User: The target is holo-[acyl-carrier-protein] synthase from Candidatus Manganitrophaceae bacterium.

Target sequence: MTTLGIGIDMVKVSRMKSIMQRWDRNFLDRVFTQAEREYCLQKKIAHVHFSGRFAVKEALLKALGSGLSQGISWKEIETLPDASGQPCVHLSGRVRDLAQQLGTCDILSSITHDADYAIAQVLLQGTQR

Starting minibinder sequence: MKIIIFKIGDTVLVFDDDDDATYIDGISLDDIFKKVRDLGYKLADVDIEDSDDNTLITYVFYNDDGDEVIVVVA

Co-folded model of the target and the binder:
Amino acid sequence: MTTLGIGIDMVKVSRMKSIMQRWDRNFLDRVFTQAEREYCLQKKIAHVHFSGRFAVKEALLKALGSGLSQGISWKEIETLPDASGQPCVHLSGRVRDLAQQLGTCDILSSITHDADYAIAQVLLQGTQR
Amino acid sequence: MKIIIFKIGDTVLVFDDDDDATYIDGISLDDIFKKVRDLGYKLADVDIEDSDDNTLITYVFYNDDGDEVIVVVA
Repeated sequence: MTTLGIGIDMVKVSRMKSIMQRWDRNFLDRVFTQAEREYCLQKKIAHVHFSGRFAVKEALLKALGSGLSQGISWKEIETLPDASGQPCVHLSGRVRDLAQQLGTCDILSSITHDADYAIAQVLLQGTQR
Repeated sequence: MKIIIFKIGDTVLVFDDDDDATYIDGISLDDIFKKVRDLGYKLADVDIEDSDDNTLITYVFYNDDGDEVIVVVA
């Protein structure tokens, strides 16, 4: 088991708030899965939770490297809490295919926020072939 | 055809009619405008929404056929 990639990203939550207030579904439906939207929209400060998941998507793409900069749906990277409340990342489509090609067996993630920022870290673990 | 481009800090997401996002990192706003203008689109409107925490700017472009490109800067 070895580290295949690491990514970190920071998202200014006030940017997410502004986009949500003006563009609402025209942005959220294109970036987040239905499950992500249902989870985040039940929260008192939904824009912070959306910002965290947005940061996970960016961090995941950084951890995979530069090979996926175009032609993906950002819904291919989904973050939902597991039974313990820990963020759990699920991949689909072209993002999953690349992660599998790299030998990814496990995806670790953590999300935090403070003041005007949400921060996410993603670690890809697996066996290099 | 309608295209919406979100520039959120350094992150650029491009959406077309099919809801697929093209993720582009590190492209400047000037480069986005150059590409949009090179495709024959001309600026028609600018909307600026200031808040205590952020400024949201929306640029609306049309080409001669009436196709629309929207650039949202957050």

Model: All structures and binding outcomes discussed here are computed predictions, not measurements.

User: How is predicted binding affected by tryptophan in place of the binder's Ala74?

Model: Very negatively. Alanine sits on the binder's last strand, against target Arg15 and Ile19. With tryptophan, no reliable bound arrangement emerges, which suggests there is too little room for so large a ring beside that helix. The starting design remains the reference, the best so far and the basis for new variants.

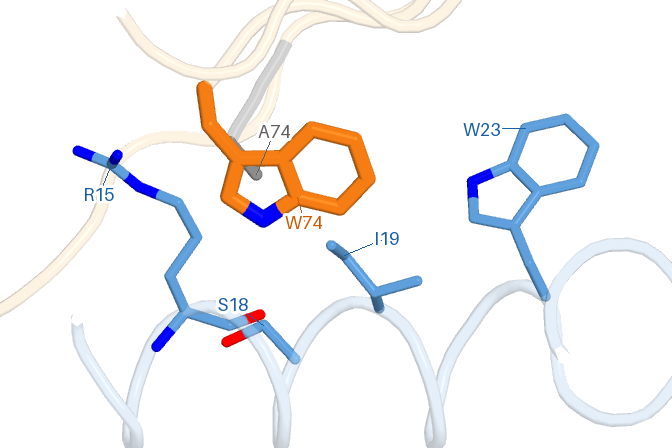
Tryptophan (orange) in place of binder Ala74 (gray), with target Arg15, Ser18, Ile19 and Trp23 in blue. Dashes in these pictures mark polar contacts in a single prediction; only those that persist from model to model count as bonds in the text.

User: What do isoleucine in place of Ala21 and asparagine in place of Tyr23 do to binding?

Model: Nothing notable; predicted binding holds steady. In this binder loop, asparagine keeps tyrosine's contact with target Trp74 but loses Leu61 and Ser69. Isoleucine rests against target Ser73 and Trp74, which alanine only grazes, and forms a backbone hydrogen bond with Ile72. The gains and losses may cancel, and neither substitution is kept.

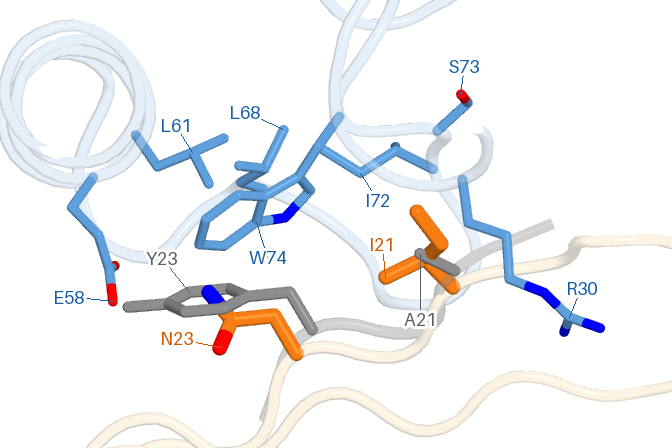
Isoleucine and asparagine in place of binder Ala21 and Tyr23, with target Leu61, Ile72, Ser73 and Trp74.

User: Is predicted binding lower or higher with isoleucine in place of Gly9?

Model: Lower. Isoleucine makes fuller contact with target Arg15, but despite some gains elsewhere, binder Ile8 loses target Phe54 and binder Asp19 loses its salt bridge to target Arg30. Glycine, which stays, may allow a loop shape that a branched residue resists.

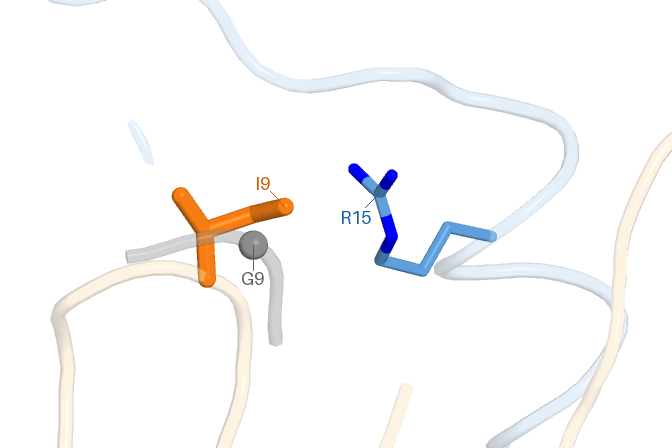
Isoleucine in place of binder Gly9, with target Arg15.

User: What does tyrosine in place of Asn54 do to affinity for the target?

Model: It reduces predicted affinity. Asparagine lies against target Ser14 and Arg15 and hydrogen bonds to Ser18. Tyrosine touches and hydrogen bonds to Arg15 alone, and binder Asp53 loses its backbone bond to target Ser14. The smaller polar residue seems a better fit for this helix surface and is retained.

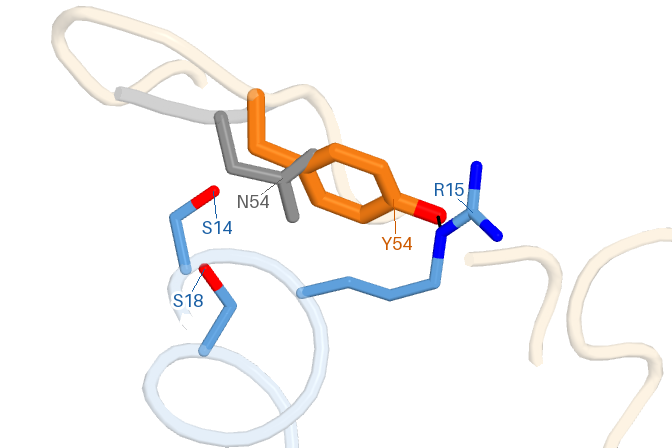
Tyrosine in place of binder Asn54, with target Ser14, Arg15 and Ser18.

User: How is modelled binding affected by lysine in place of Ile8?

Model: Negatively, by a wide margin. Isoleucine nestles among target Arg15, Ile19, Phe27 and Phe54, whereas the lysine variant gives no credible complex and is dropped. The likely cost is burying a positive charge in a largely hydrophobic patch, next to an arginine.

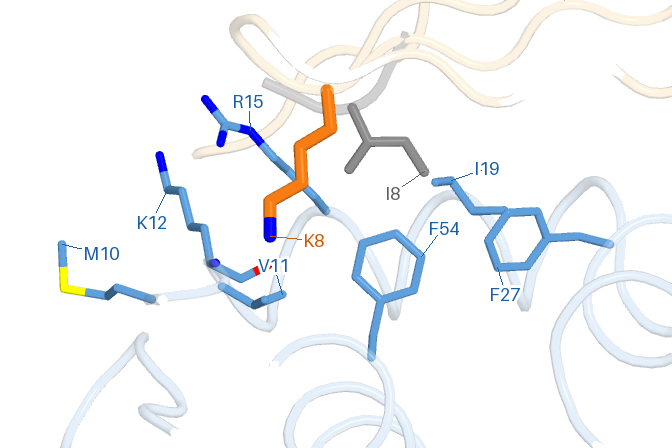
Lysine in place of binder Ile8, overlaid on the reference pose, with target Arg15, Ile19, Phe27 and Phe54.

User: What do valine in place of Phe6 and tyrosine in place of Asn54 do to binding?

Model: They greatly weaken predicted binding, and the binder can no longer be placed with confidence. The tyrosine is already unfavorable alone. Valine probably adds to the damage by removing the ring that meets target Ile19, Trp23 and Phe27. The reference stands.

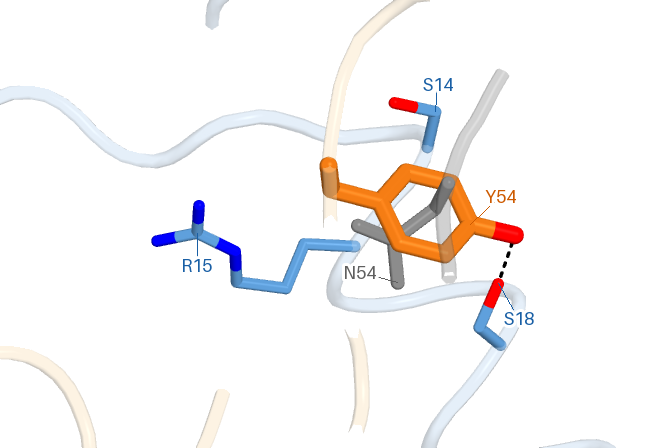
Tyrosine in place of binder Asn54, with target Ser14, Arg15 and Ser18.

User: Is predicted binding lower or higher with arginine in place of Thr11 and alanine in place of Tyr23?

Model: Lower, so neither is kept. Arginine touches target Glu58 and Trp74 but lacks threonine's hydrogen bond to Glu58, and no salt bridge appears despite the opposite charges. Alanine keeps target Trp74 but cannot reach Leu61 or Ser69 as tyrosine does. Either loss could be responsible.

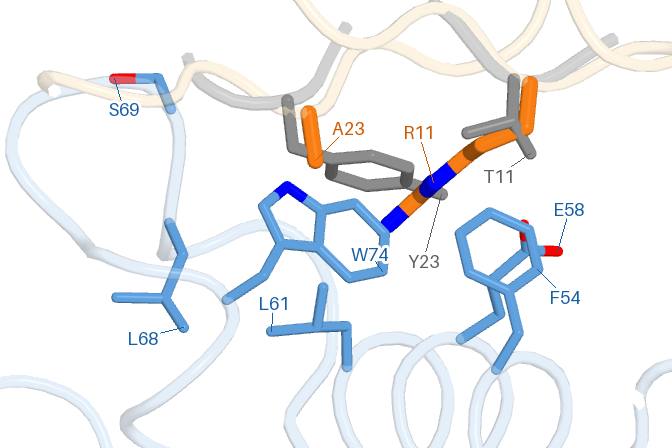
Arginine and alanine in place of binder Thr11 and Tyr23, with target Glu58, Leu61, Ser69 and Trp74.

User: What do tyrosine in place of Ala21 and arginine in place of Val72 do to affinity?

Model: They reduce computed affinity and are set aside. The local contacts explain little: tyrosine, like alanine, only brushes the target, and arginine meets target Trp23 as valine does. Elsewhere, binder Leu56 gains packing, but binder Phe6 and Ile8 lose target Ile19 and Phe54 respectively, so the hydrophobic center may be less well seated.

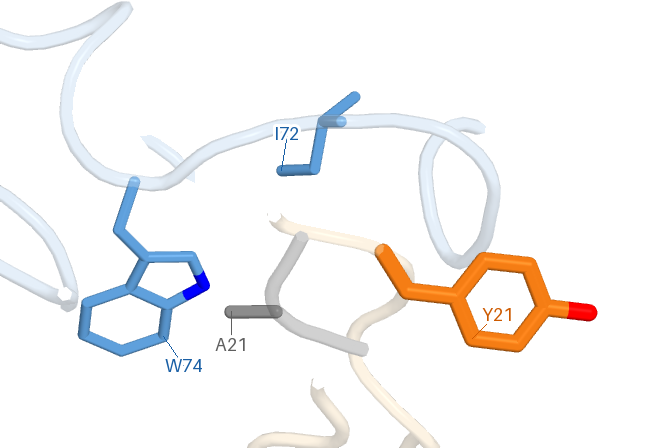
Tyrosine in place of binder Ala21, with target Ile72 and Trp74.

User: How is predicted binding affected by tryptophan in place of Asp19 and tyrosine in place of Ser51?

Model: It isn't, really. Tryptophan gives up the salt bridge to target Arg30 and lies against Asp29 and Arg30. Tyrosine reaches target Ser18 and Gln21, where serine only skims Ser18. The extra surface may just offset the lost charge pair, and the reference is unchanged.

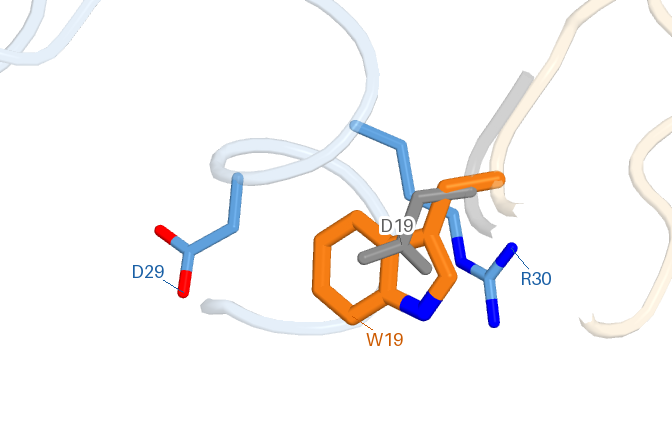
Tryptophan in place of binder Asp19, with target Asp29 and Arg30.

User: What does glutamine in place of Ala74 do to binding?

Model: It sharply weakens predicted binding and is not kept. Glutamine still meets target Arg15 and Ile19, but binder Ile8 loses target Phe54, and binder Asp53 leaves target Ser14. A long polar side chain may fit poorly in this space, though the contacts alone don't explain so large a drop.

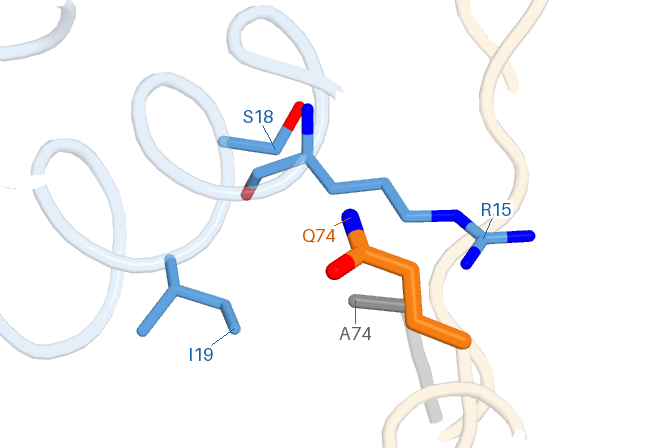
Glutamine in place of binder Ala74, with target Arg15, Ser18 and Ile19.

User: Is predicted binding lower or higher with tryptophan in place of Ile4 and valine in place of Ala74?

Model: Higher, and this variant becomes the reference. Ile4, on the binder's first strand, has no consistent contact, whereas tryptophan reaches target Trp23 and Asn26. Valine keeps alanine's contacts with target Arg15 and Ile19, apparently being compact enough to fit. The salt bridge to target Arg30 also passes from binder Asp19 to Asp20. The new aromatic packing is a plausible source of the gain, but neither substitution is tested alone.

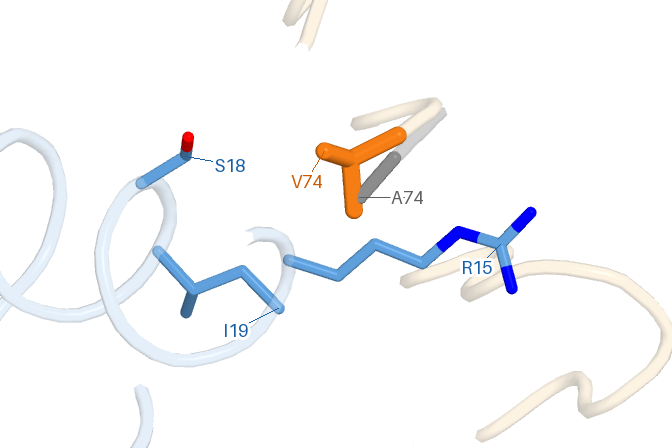
Valine in place of binder Ala74, with target Arg15, Ser18 and Ile19.

User: What does proline in place of Asp17 do to affinity?

Model: It reduces expected affinity a great deal. Aspartate only grazes target Arg30, and proline makes no lasting contact. The larger change is in the binder's neighboring residues: Asp16 and Asp19 lose backbone hydrogen bonds to that arginine, and Asp20 loses its salt bridge. Proline's rigid backbone probably distorts the loop, so aspartate stays.

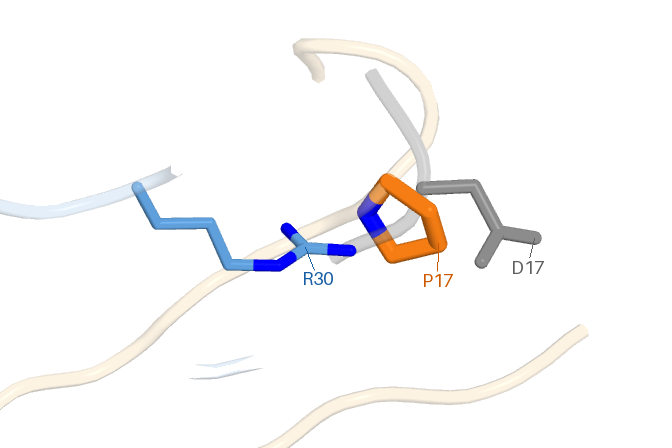
Proline in place of binder Asp17, with target Arg30.

User: How is computed binding affected by glutamate in place of Asp47?

Model: Hardly at all. The longer side chain forms a salt bridge with target Arg22, which aspartate scarcely reaches. Binder Glu49 pairs with that arginine in the starting design, so another acid may add little. The substitution is not carried forward.

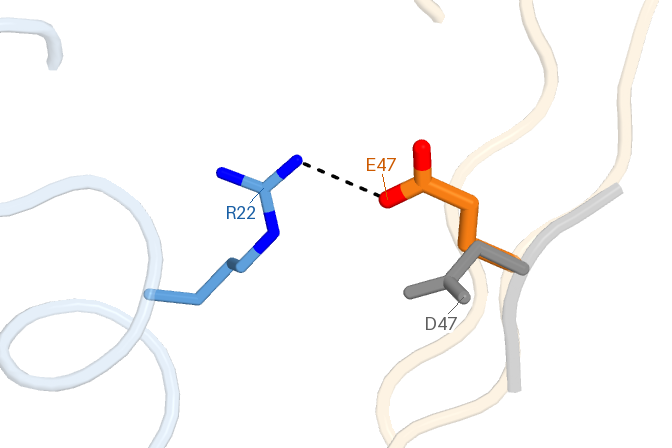
Glutamate in place of binder Asp47, with target Arg22.

User: What do arginine in place of Phe6 and tyrosine in place of Ala21 do to binding?

Model: They severely weaken predicted binding, leaving no dependable model of the complex, and both are dropped. Arginine puts a charge where phenylalanine faces the target's aromatic residues, while tyrosine adds bulk where alanine meets target Trp74. Both variants lacking Phe6 fare badly, which points toward that ring without isolating it.

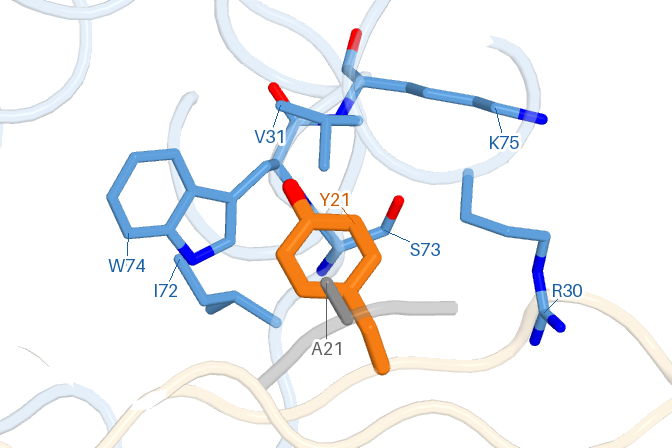
Tyrosine in place of binder Ala21, overlaid on the reference pose, with target Arg30, Val31, Ile72 and Trp74.

User: Is predicted binding lower or higher with phenylalanine in place of Ile8 and isoleucine in place of Ala21?

Model: Neither; it is essentially the same. Phenylalanine keeps target Arg15 and Ile19, loses Phe27, and adds Val11, Met16 and Phe54. Residue 21 trades its contact with target Trp74 for packing and backbone bonds along the target's Gly71 to Ser73 loop, while the binder's aspartates lose bonds to target Arg30. These changes may balance, and the reference stands.

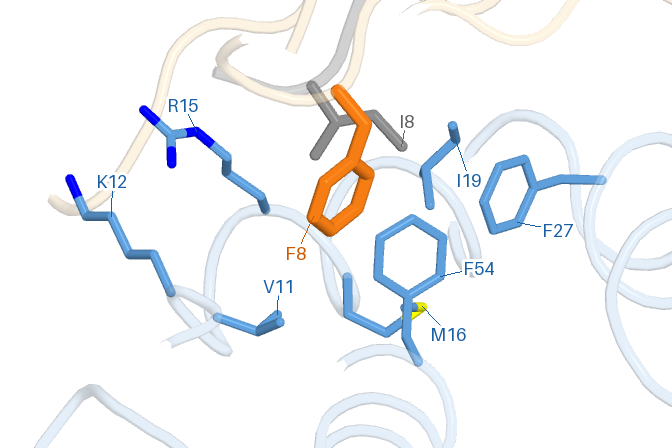
Phenylalanine in place of binder Ile8, with target Val11, Arg15, Met16, Ile19, Phe27 and Phe54.

User: What does tryptophan in place of Tyr23 do to affinity?

Model: It raises predicted affinity. In the reference, tyrosine rests only on target Trp74. Tryptophan also meets target Lys57, Leu61, Ile72 and Ser73, hydrogen bonds to Glu58, and pairs its backbone with those of Gly71 and Ile72. Its broad ring and hydrogen bond donor seem well suited to a site that combines hydrophobic surface with an acid. Binder Ile8 also regains target Phe54. This variant becomes the reference.

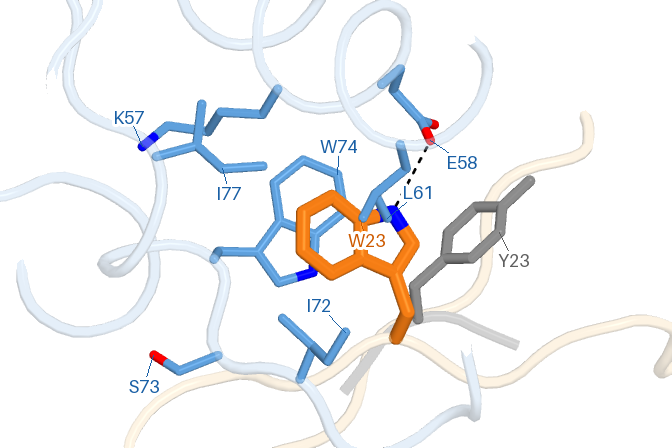
Tryptophan in place of binder Tyr23, with target Lys57, Glu58, Leu61, Ile72, Ser73 and Trp74.

User: How is modelled binding affected by isoleucine in place of Ala21 and lysine in place of Leu56?

Model: Very negatively; no convincing complex forms, and neither is kept. Leucine covers target Ser18, Ile19 and Arg22, where a positive charge is probably unwelcome. Isoleucine is tolerated in earlier variants, but binder Ala21 now tucks against target Arg30, Val31 and Trp74, so crowding there could also contribute.

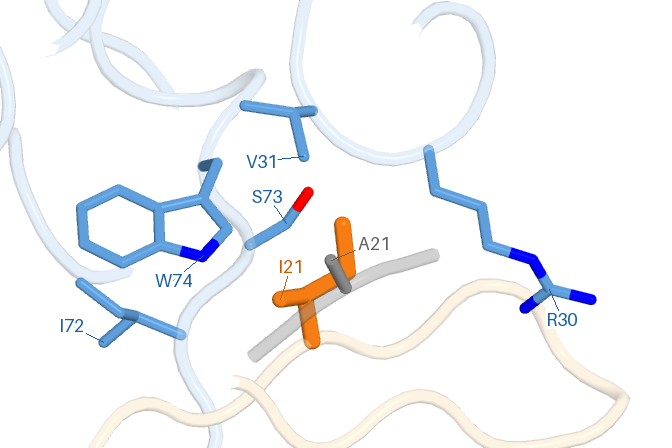
Isoleucine in place of binder Ala21, with target Arg30, Val31, Ile72, Ser73 and Trp74.

User: What do phenylalanine in place of Leu13 and tyrosine in place of Asp16 do to binding?

Model: They greatly weaken predicted binding. Phenylalanine keeps leucine's contacts with target Phe27, Phe54 and Trp74 and adds Val31. Tyrosine, however, loses aspartate's backbone bond to target Arg30, and binder Asp20 loses its salt bridge there. Either substitution could be unsettling the acidic loop, and both are discarded.

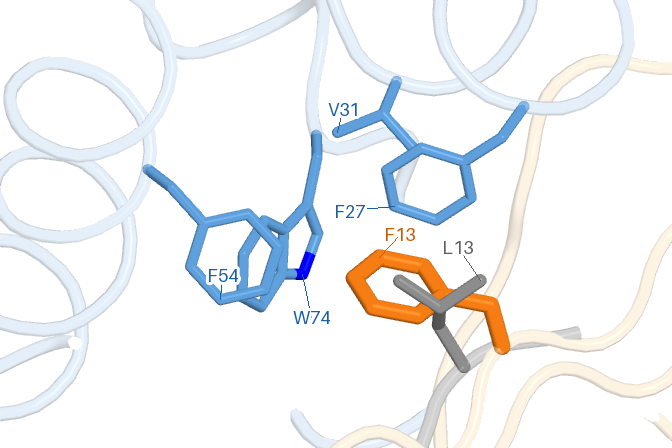
Phenylalanine in place of binder Leu13, with target Phe27, Val31, Phe54 and Trp74.

User: Is predicted binding lower or higher with glutamate in place of Asp17 and histidine in place of Ala21?

Model: Lower, so the reference stands. Binder residues 16 and 17 lose their backbone bonds to target Arg30, although binder Asp19 gains a salt bridge to it. Histidine hydrogen bonds to target Arg30 and Gly71, but lies against Ile72 and Ser73 instead of alanine's site among Arg30, Val31 and Trp74. The rearranged loop seems to fit less well, though the two effects cannot be separated.

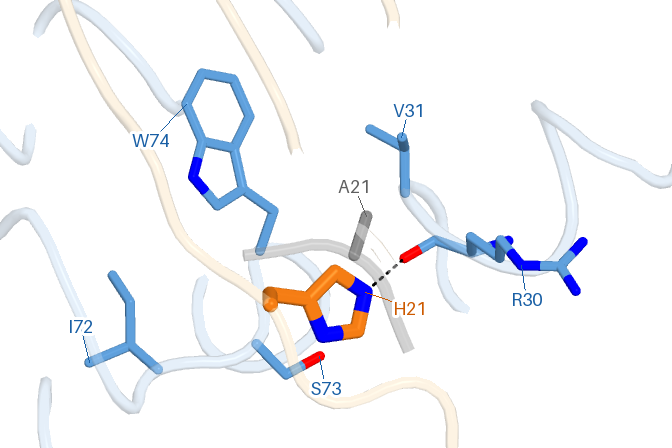
Histidine in place of binder Ala21, with target Arg30, Val31, Ile72, Ser73 and Trp74.

User: Which design is best overall?

Model: The one with tryptophan in place of Ile4, tryptophan in place of Tyr23 and valine in place of Ala74. Its predicted binding is far better than the starting design's, and its interface is modelled with confidence.

Final sequence: MKIWIFKIGDTVLVFDDDDDATWIDGISLDDIFKKVRDLGYKLADVDIEDSDDNTLITYVFYNDDGDEVIVVVV

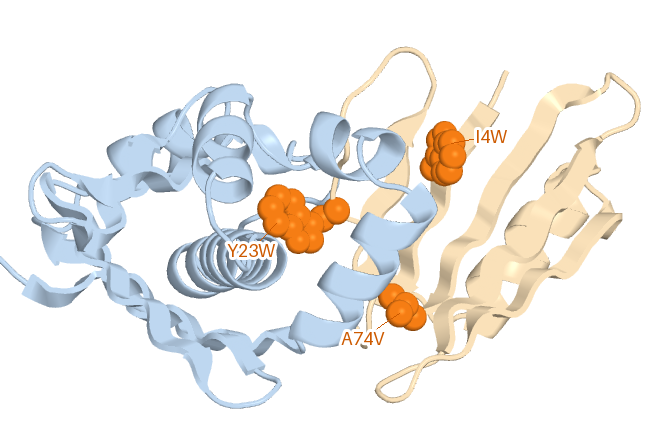
The final complex, with the target in pale blue, the binder in pale orange and the substituted side chains as orange spheres.

User: What does this target want from a binder?

Model: The predictions favor a hydrophobic face built from strands. Binder Trp4, Phe6, Thr58, Ile70 and Val72 gather around target Trp23, while binder Ile8 and Leu13 cover target Phe27 and Phe54. Binder Leu56 and a compact nonpolar residue at position 74 meet target Ile19. At binder position 23, tryptophan gives the only gain traceable to a single substitution, spanning target Leu61 and Trp74 while hydrogen bonding to Glu58.

Around that face, they favor well-placed polar groups: binder Thr11 for target Glu58, binder Asn54 for target Ser14 and Ser18, and binder Glu49 for target Arg22. The binder's stretch from Asp16 to Ala21 holds target Arg30 through backbone hydrogen bonds and a salt bridge, so its shape appears worth preserving.

They disfavor lysine at binder position 8, long or bulky residues at 74, isoleucine at 9, tyrosine at 54 and proline at 17. Paired substitutions also suggest keeping the ring at 6 and avoiding positive charge across the hydrophobic face. New contacts tend to bring little predicted benefit when they come at the expense of the central packing or the hold on target Arg30.